# Mutating a nanobody against an anti-sigma factor antagonist

The target is an anti-sigma factor antagonist from a Gammaproteobacteria bacterium.

Target sequence: MEVKAERIGKTLVLAPVGHIETVGAGEFQRYINEEIENTDETVILDMGGVPTVSSAALRGVLLAARQAEDRGVTLVICSLTPPVREVFKMVGFDRLFTVTDSRDAALNA

Starting nanobody, numbered sequentially along the chain: QVQLQESGGGLVQAGGSLRLSCAASGSISSSYVVGWYRQAPGKQREFVAISWKRVTIYAGSVKGRFTISRDNAKNTVYLQMNSLEPEDTAVYYCNVFSDSREYWGQGTQVTVSA

A model of the two together, with the target as the first chain:
Amino acid sequence: MEVKAERIGKTLVLAPVGHIETVGAGEFQRYINEEIENTDETVILDMGGVPTVSSAALRGVLLAARQAEDRGVTLVICSLTPPVREVFKMVGFDRLFTVTDSRDAALNA
Amino acid sequence: QVQLQESGGGLVQAGGSLRLSCAASGSISSSYVVGWYRQAPGKQREFVAISWKRVTIYAGSVKGRFTISRDNAKNTVYLQMNSLEPEDTAVYYCNVFSDSREYWGQGTQVTVSA
Repeated sequence: MEVKAERIGKTLVLAPVGHIETVGAGEFQRYINEEIENTDETVILDMGGVPTVSSAALRGVLLAARQAEDRGVTLVICSLTPPVREVFKMVGFDRLFTVTDSRDAALNA
Repeated sequence: QVQLQESGGGLVQAGGSLRLSCAASGSISSSYVVGWYRQAPGKQREFVAISWKRVTIYAGSVKGRFTISRDNAKNTVYLQMNSLEPEDTAVYYCNVFSDSREYWGQGTQVTVSA
């Protein structure tokens, strides 16, 4: 799995590409924690390059969200593909996170 | 600081059920991530179930058979295990994550006989 990172002001945009389940249980969470800087206010997780998610990947997103909360950083998720969006609904992520249709919408959220 | 103690493990025949409890010495808030992990002999510790706020995620191998829950008034986390299989044999650990700190219990043995 490859993650593209870009910082726009106080917002860190992370865009994983491929299958998140290839990262270990805490590897995705650790990656996000290491990329966040003290001046960041928001992290956008752009899931547009992720066609499917496993329960391990969902755990990774949940743990990353908890760590962002501990650091006072807002997590916004965007660009969910239809299959991933249905899984997010099933586990309740849509009630936990701000989810937008696009990166532009996430940047203006 | 949170101290965790698991209980409820034991020997059970395949198809049976067990309920694990994890008592916390301090208050566990709804903002805390609570979970269960397990480690079979010679294997790495693996994720079983995790819950944060109203979100619950299970490992694929236990989905539909195990249910994590918590009672914040009792500072206790539970794992209901149904339709147990020999492959579920492991030491089960309670885990709490909060304030960038991770807390583990000492573990409780679950053994599922054929």

All structures and outcomes here are a model's predictions, plausible but not verified by measurement.

## Trial 1: Ile50Thr, Lys53Leu, Phe97Pro

In the starting design, the first parent, Ile50 rests against target Arg59 and Leu63. Binder Lys53 forms a salt bridge with target Glu69 and touches Leu96, while binder Phe97 lies on target Arg66 and Gln67.

In this binder, the mutations are predicted to reduce binding sharply, so the parent stays. No reliable pose emerges. Losing the salt bridge or straining the backbone with proline could contribute, but neither is isolated.

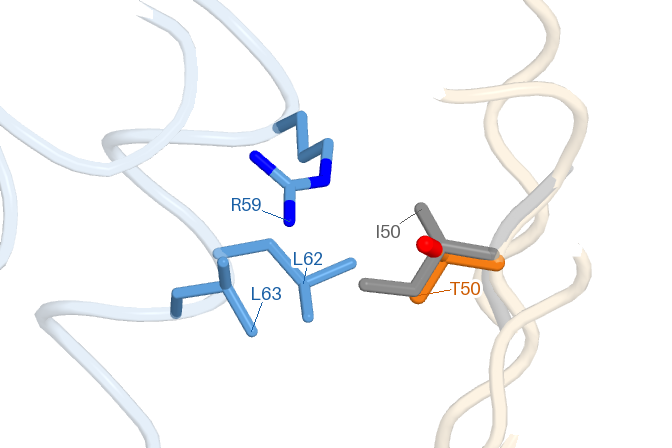
Ile50Thr overlaid on the parent's pose, with the old side chain gray, the new one orange, and target Arg59, Leu62 and Leu63 blue. Throughout, dashed lines are the polar contacts of just the one model drawn; the text follows the consensus of the predictions, so the two can differ.

## Trial 2: Thr56Ser

Thr56, in the binder's CDR2, only grazes target Val91.

By the model's reckoning, the variant is about as good a binder as the parent, which is retained. Serine grazes the same residue, suggesting that threonine's extra methyl group contributes little.

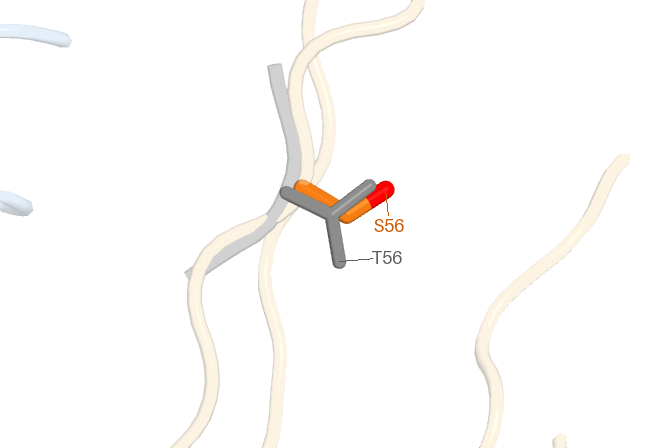
Thr56Ser, with no target residue near enough to draw.

## Trial 3: Trp52Ile, Ser98Glu

Trp52 in CDR2 spreads across target Leu62, Ala65, Arg66, Glu69 and Leu96. Ser98 in CDR3 just brushes target Arg66 and Asp70.

A quick computational pass suggests that the pair hurts binding badly, and it is dropped. The model cannot place the variant with confidence. Isoleucine may be too small to replace the ring, or glutamate may be repelled by target Asp70.

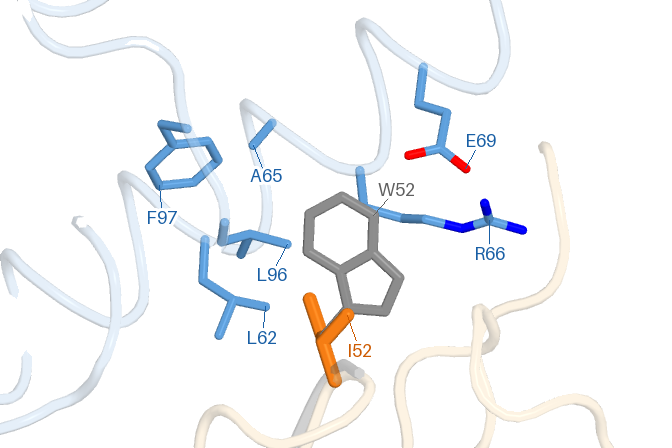
Trp52Ile overlaid on the parent's pose, among the target's Leu62, Ala65, Arg66, Glu69, Leu96 and Phe97.

## Trial 4: Lys53Tyr, Ile57Met, Asp99His

Binder Lys53 pairs with target Glu69, and Ile57 nestles against target Ser55, Leu58, Leu62 and Phe93. Binder Asp99 makes a backbone hydrogen bond to target Asp70, despite their like charges.

In this variant, the binder's predicted hold on the target is far weaker, and the parent stands. The pose is too uncertain to read. As in trial 1, the charge at binder position 53 is gone, but again alongside other changes.

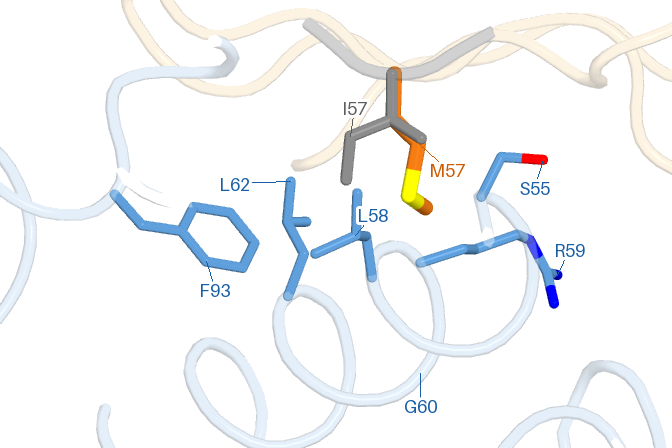
Ile57Met overlaid on the parent's pose, near target Ser55, Leu58, Leu62 and Phe93.

## Trial 5: Tyr32Asp, Tyr58Phe, Phe97Trp

Tyr32 in CDR1 skims target Arg66, binder Tyr58 makes a backbone hydrogen bond to target Ser55, and binder Phe97 covers target Arg66 and Gln67.

Modelled on the target, the trio is a probable wash and is not adopted. Asp32 gains a salt bridge to target Arg66, Phe58 keeps the backbone bond, and Trp97 retains only target Gln67. Binder Ser100 gains a hydrogen bond to target Asp70, whose charge no longer sits close to binder Asp99. Gains and losses may cancel.

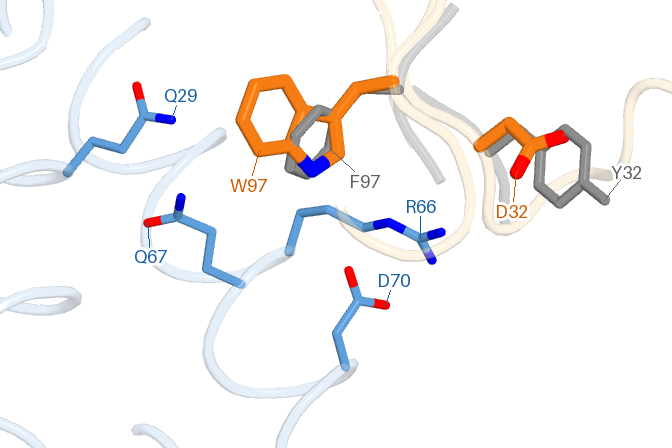
Phe97Trp and Tyr32Asp beside target Gln29, Arg66, Gln67 and Asp70.

## Trial 6: Ser31Ala, Ile50Val

Ser31 in CDR1 makes a backbone hydrogen bond to target Arg66. Ile50 in CDR2 contacts target Arg59 and Leu63.

In this binder, the pair boosts predicted binding, and the variant becomes the parent. Ala31 keeps the bond, which needs no side-chain hydroxyl, while the shorter Val50 reaches only target Arg59. These contacts do not explain the gain, and neither mutation can be credited alone.

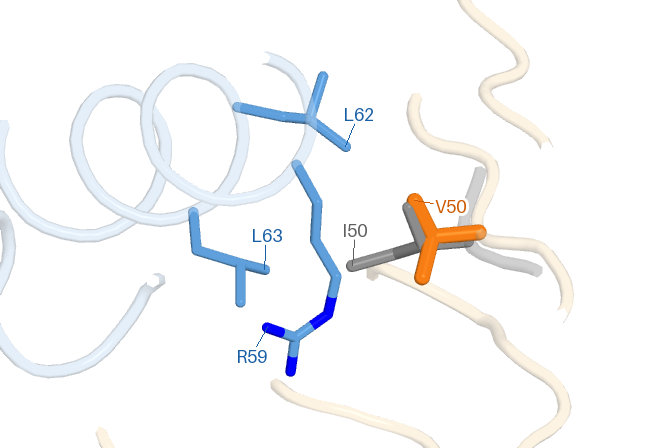
Ile50Val beside target Arg59, Leu62 and Leu63.

## Trial 7: Trp52Tyr, Phe97Tyr

Binder Trp52 still spans target Leu62, Ala65, Arg66, Glu69 and Leu96, while binder Phe97 now leans on target Arg66 alone.

By the model's reckoning, the variant is a weaker binder than the parent, so it is set aside. Tyr52 hydrogen-bonds to target Glu69 but loses Ala65 and Arg66, and Tyr97 covers target Leu63, Arg66 and Gln67. Binder Asn95 and Glu102 gain polar contacts with target Arg59, while binder Ser98 and Asp99 lose hydrogen bonds. Reduced coverage by the smaller ring at position 52 may be part of the cost.

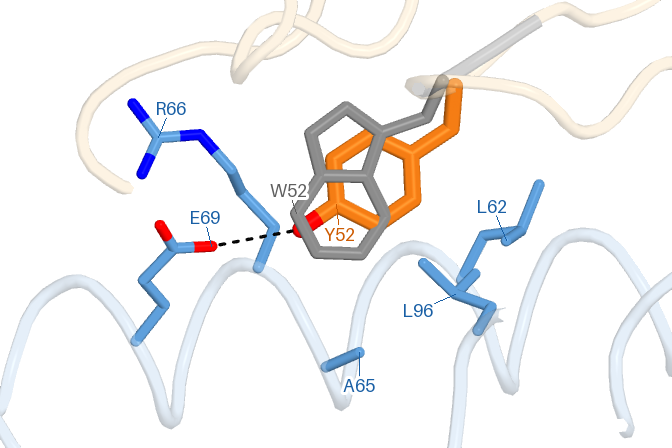
Trp52Tyr among target Leu62, Ala65, Arg66, Glu69 and Leu96.

## Trial 8: Trp52Tyr

Binder Trp52, lying across the target helix from Leu62 to Glu69 and reaching Leu96, now changes alone.

On a quick pass through the model, Trp52Tyr seems to hurt binding greatly, and the parent remains. No dependable pose is found. Tryptophan's broad surface probably matters in this background. Since trial 7 fares less badly, Phe97Tyr appears to soften the loss.

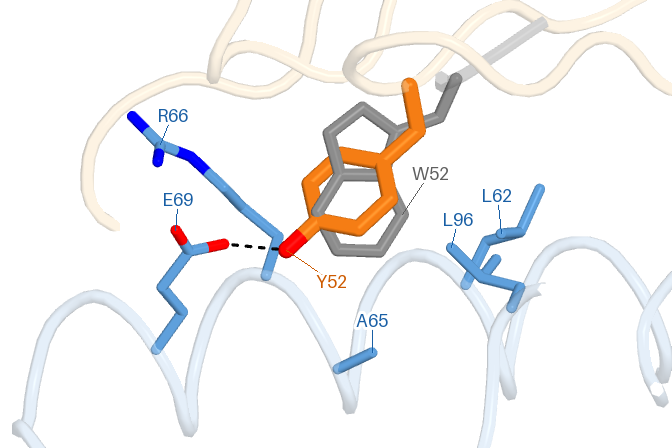
The lone Trp52Tyr mutation with target Leu62, Ala65, Arg66, Glu69 and Leu96.

## Trial 9: Val50Ile, Ile57Leu, Tyr58Leu

Binder Val50 touches target Arg59, and Ile57 sits against target Ser55, Leu58, Leu62, Val91 and Phe93. Binder Tyr58 has its backbone bond to target Ser55.

In this variant, the binder's computed hold is much weaker, and nothing carries forward. Its placement is unresolved. Restoring Ile50 may undo some of trial 6's gain, and removing the ring at binder position 58 may unsettle its strand, but the effects cannot be separated.

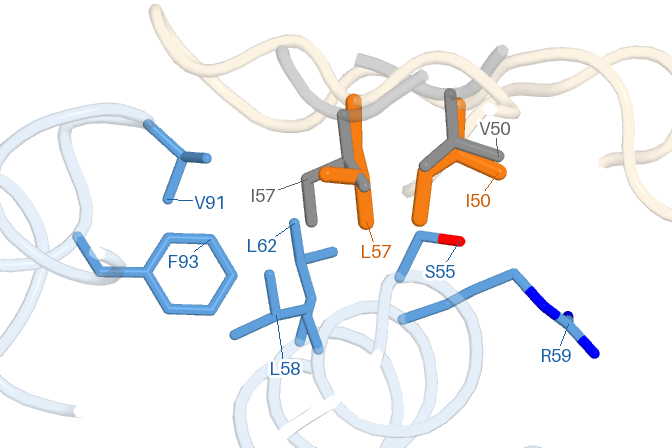
Ile57Leu and Val50Ile near target Ser55, Leu58, Arg59, Leu62, Val91 and Phe93.

## Trial 10: Trp52Tyr, Ile57Leu, Asp99Gly

Binder Trp52 covers the target helix around Ala65, and Ile57 occupies the hydrophobic patch around target Phe93. Binder Asp99 makes a backbone bond to the similarly charged target Asp70.

Modelled on the target, this set is a probable improvement and becomes the parent. Tyr52 hydrogen-bonds to target Glu69 and contacts Leu62, Arg66 and Leu96. Leu57 keeps the patch, trading target Ser55 for Arg59, and Gly99 makes a backbone bond to target Gln67. Binder Ser98's bond to target Arg66 becomes a backbone one, and binder Tyr58 loses its bond.

Trp52Tyr alone is strongly unfavorable, so its companions matter. Glycine may help by removing charge repulsion and letting CDR3 adjust, though Leu57 could also contribute.

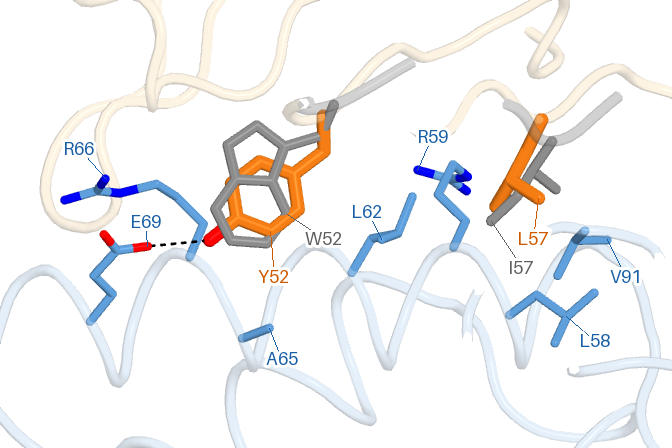
Ile57Leu and Trp52Tyr along target Leu58, Arg59, Leu62, Arg66, Glu69 and Val91.

## Trial 11: Tyr52Leu, Gly99Asp

Binder Tyr52 bonds to target Glu69 and lies over Leu62, Arg66 and Leu96. Binder Gly99 has a backbone bond to target Gln67.

In this binder, the pair is expected to reduce binding severely, and it is discarded. The model settles on no clear pose. Leucine lacks both ring and hydroxyl, and aspartate returns a negative charge near target Asp70; either could be costly.

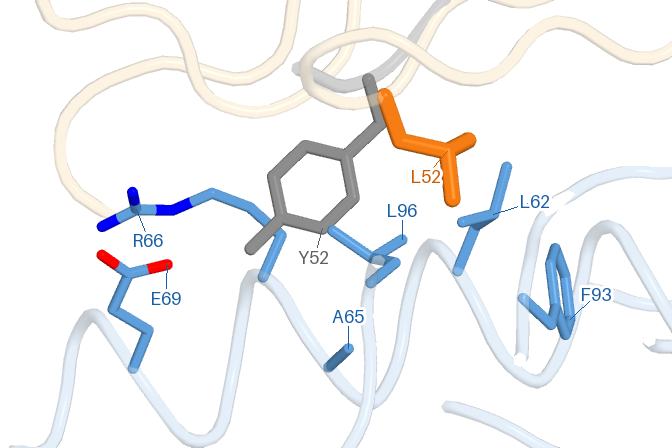
Tyr52Leu overlaid on the parent's pose, near target Leu62, Arg66, Glu69 and Leu96.

## Trial 12: Val33Pro, Leu57Val

Val33 in CDR1 presses on target Leu63 and Arg66. Binder Leu57 meets target Leu58, Arg59, Leu62, Val91 and Phe93.

By the model's reckoning, the variant is a far weaker binder than the parent, which is kept. No contacts can be assigned reliably. Proline may distort the strand, and valine may fall short of the hydrophobic patch.

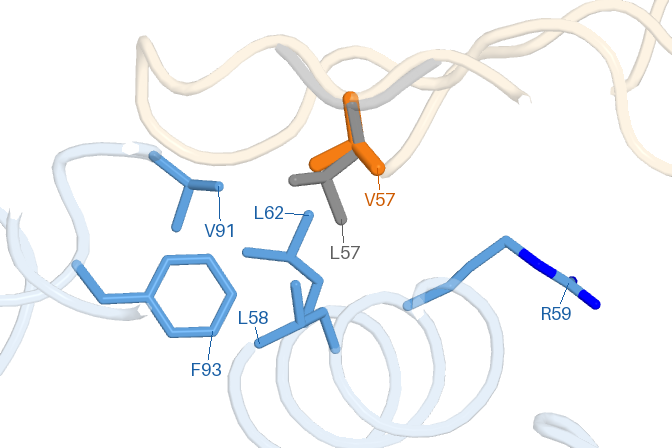
Leu57Val overlaid on the parent's pose, facing target Leu58, Arg59, Leu62, Val91 and Phe93.

## Trial 13: Ser100Tyr

Ser100 in CDR3 makes only glancing contact with target Asp70.

A quick computational pass suggests that Ser100Tyr hurts binding, so serine stays. The ring rests on target Asp70, binder Tyr52 gains target Ala65, and binder Phe97 gains target Gln29, but binder Gly99 loses its backbone bond. Added contact need not help: a bulky ring may shield the carboxylate from water without replacing its hydrogen bonds.

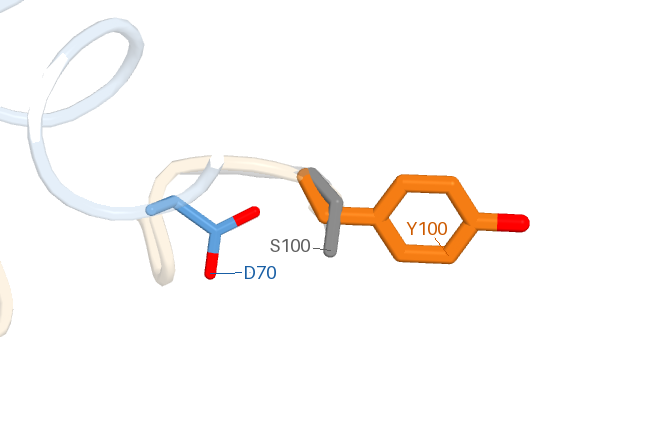
Ser100Tyr beside target Asp70.

## Trial 14: Val33Glu, Leu57Tyr

Binder Val33 abuts target Leu63 and Arg66, while Leu57 fills the patch around target Leu58, Leu62 and Phe93.

In this variant, the binder's modelled hold is far weaker, leaving the parent in place. No trustworthy pose results. Glutamate may bury a charge against target Leu63 despite the nearby arginine, and tyrosine may overfill the patch.

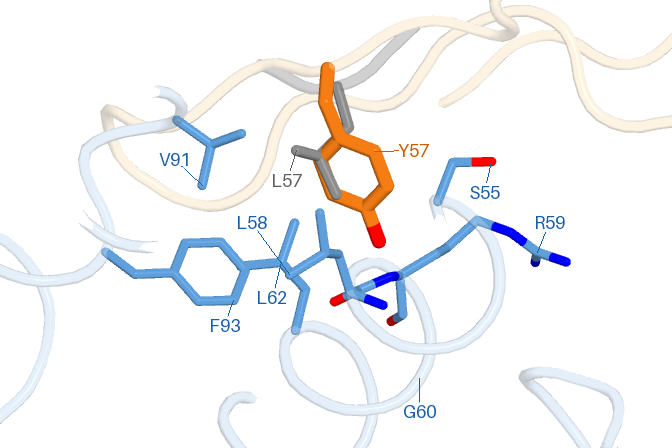
Leu57Tyr overlaid on the parent's pose, near target Leu58, Arg59, Leu62, Val91 and Phe93.

## Trial 15: Phe97Tyr

In this parent, binder Phe97 lies against target Leu63, Arg66 and Gln67.

Modelled on the target, Phe97Tyr is a probable improvement and is carried forward. Tyr97 keeps target Leu63 and Arg66. Binder Phe47 gains target Ala56 and binder Tyr52 gains target Ala65, while contacts with target Gln67 and Gly92 lapse. The new hydroxyl shows no bond to the target, so the benefit may come from a small shift in how the binder sits.

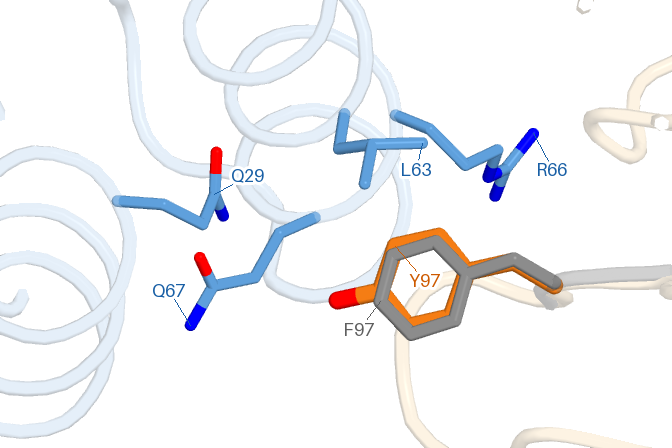
Phe97Tyr with target Gln29, Leu63, Arg66 and Gln67.

## Trial 16: Tyr32Val

Binder Tyr32 scarcely reaches target Arg66.

In this binder, Tyr32Val greatly reduces predicted binding and is not kept. The pose becomes uncertain, which so slight a contact does not explain. Aspartate is tolerated here among trial 5's mutations, so a ring may not be essential; valine's branched side chain might instead disturb the shape of CDR1.

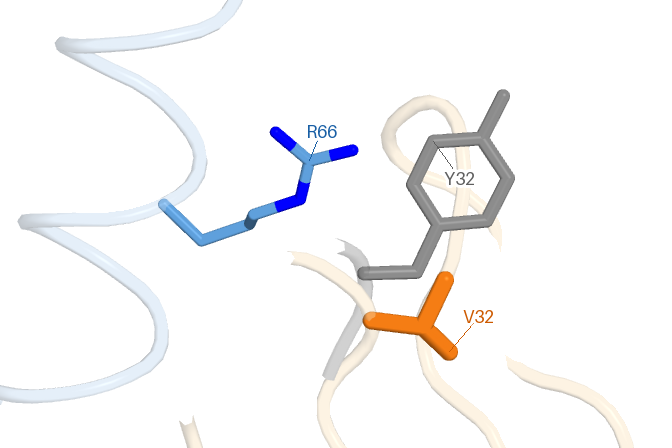
Tyr32Val beside target Arg66.

## The best design and what the target wants

The best design comes from trial 15 and carries Ser31Ala, Ile50Val, Trp52Tyr, Ile57Leu, Phe97Tyr and Asp99Gly. It is predicted to bind far better than the starting design, with a confidently modelled interface.

Final sequence: QVQLQESGGGLVQAGGSLRLSCAASGSISSAYVVGWYRQAPGKQREFVAVSYKRVTLYAGSVKGRFTISRDNAKNTVYLQMNSLEPEDTAVYYCNVYSGSREYWGQGTQVTVSA

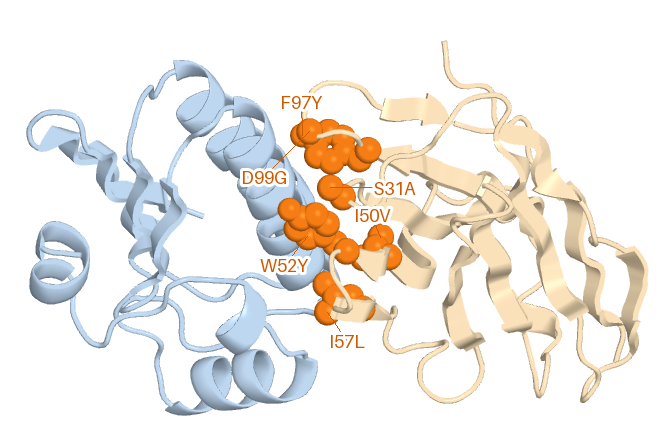
The final complex, with the target pale blue, the binder pale orange and the mutated side chains as orange spheres.

The predictions favor covering the target's helical face around Leu58, Leu62 and Leu63, together with nearby Val91, Phe93 and Leu96. On the binder, this means compact aliphatic side chains at Val33, Val50, Val55 and Leu57, and aromatic rings at 52 and 97. Tyrosine is preferred to phenylalanine at 97, but at 52 it comes out ahead only alongside Leu57 and Gly99.

Polar contacts surround this core. Target Arg59 meets framework Tyr37 and Phe47, target Glu69 pairs with binder Tyr52 and Lys53, and target Arg66 makes backbone bonds with binder Ala31 and Ser98. Near target Asp70, the predictions favor small, uncharged residues such as binder Gly99 and Ser100.

They disfavor valine at binder position 32 and tyrosine at 100. With less certainty, because these mutations come in groups, they also argue against aliphatic residues at 52, proline at 33 or 97, glutamate at 33 or 98, losing Lys53, and straying from leucine or isoleucine at 57.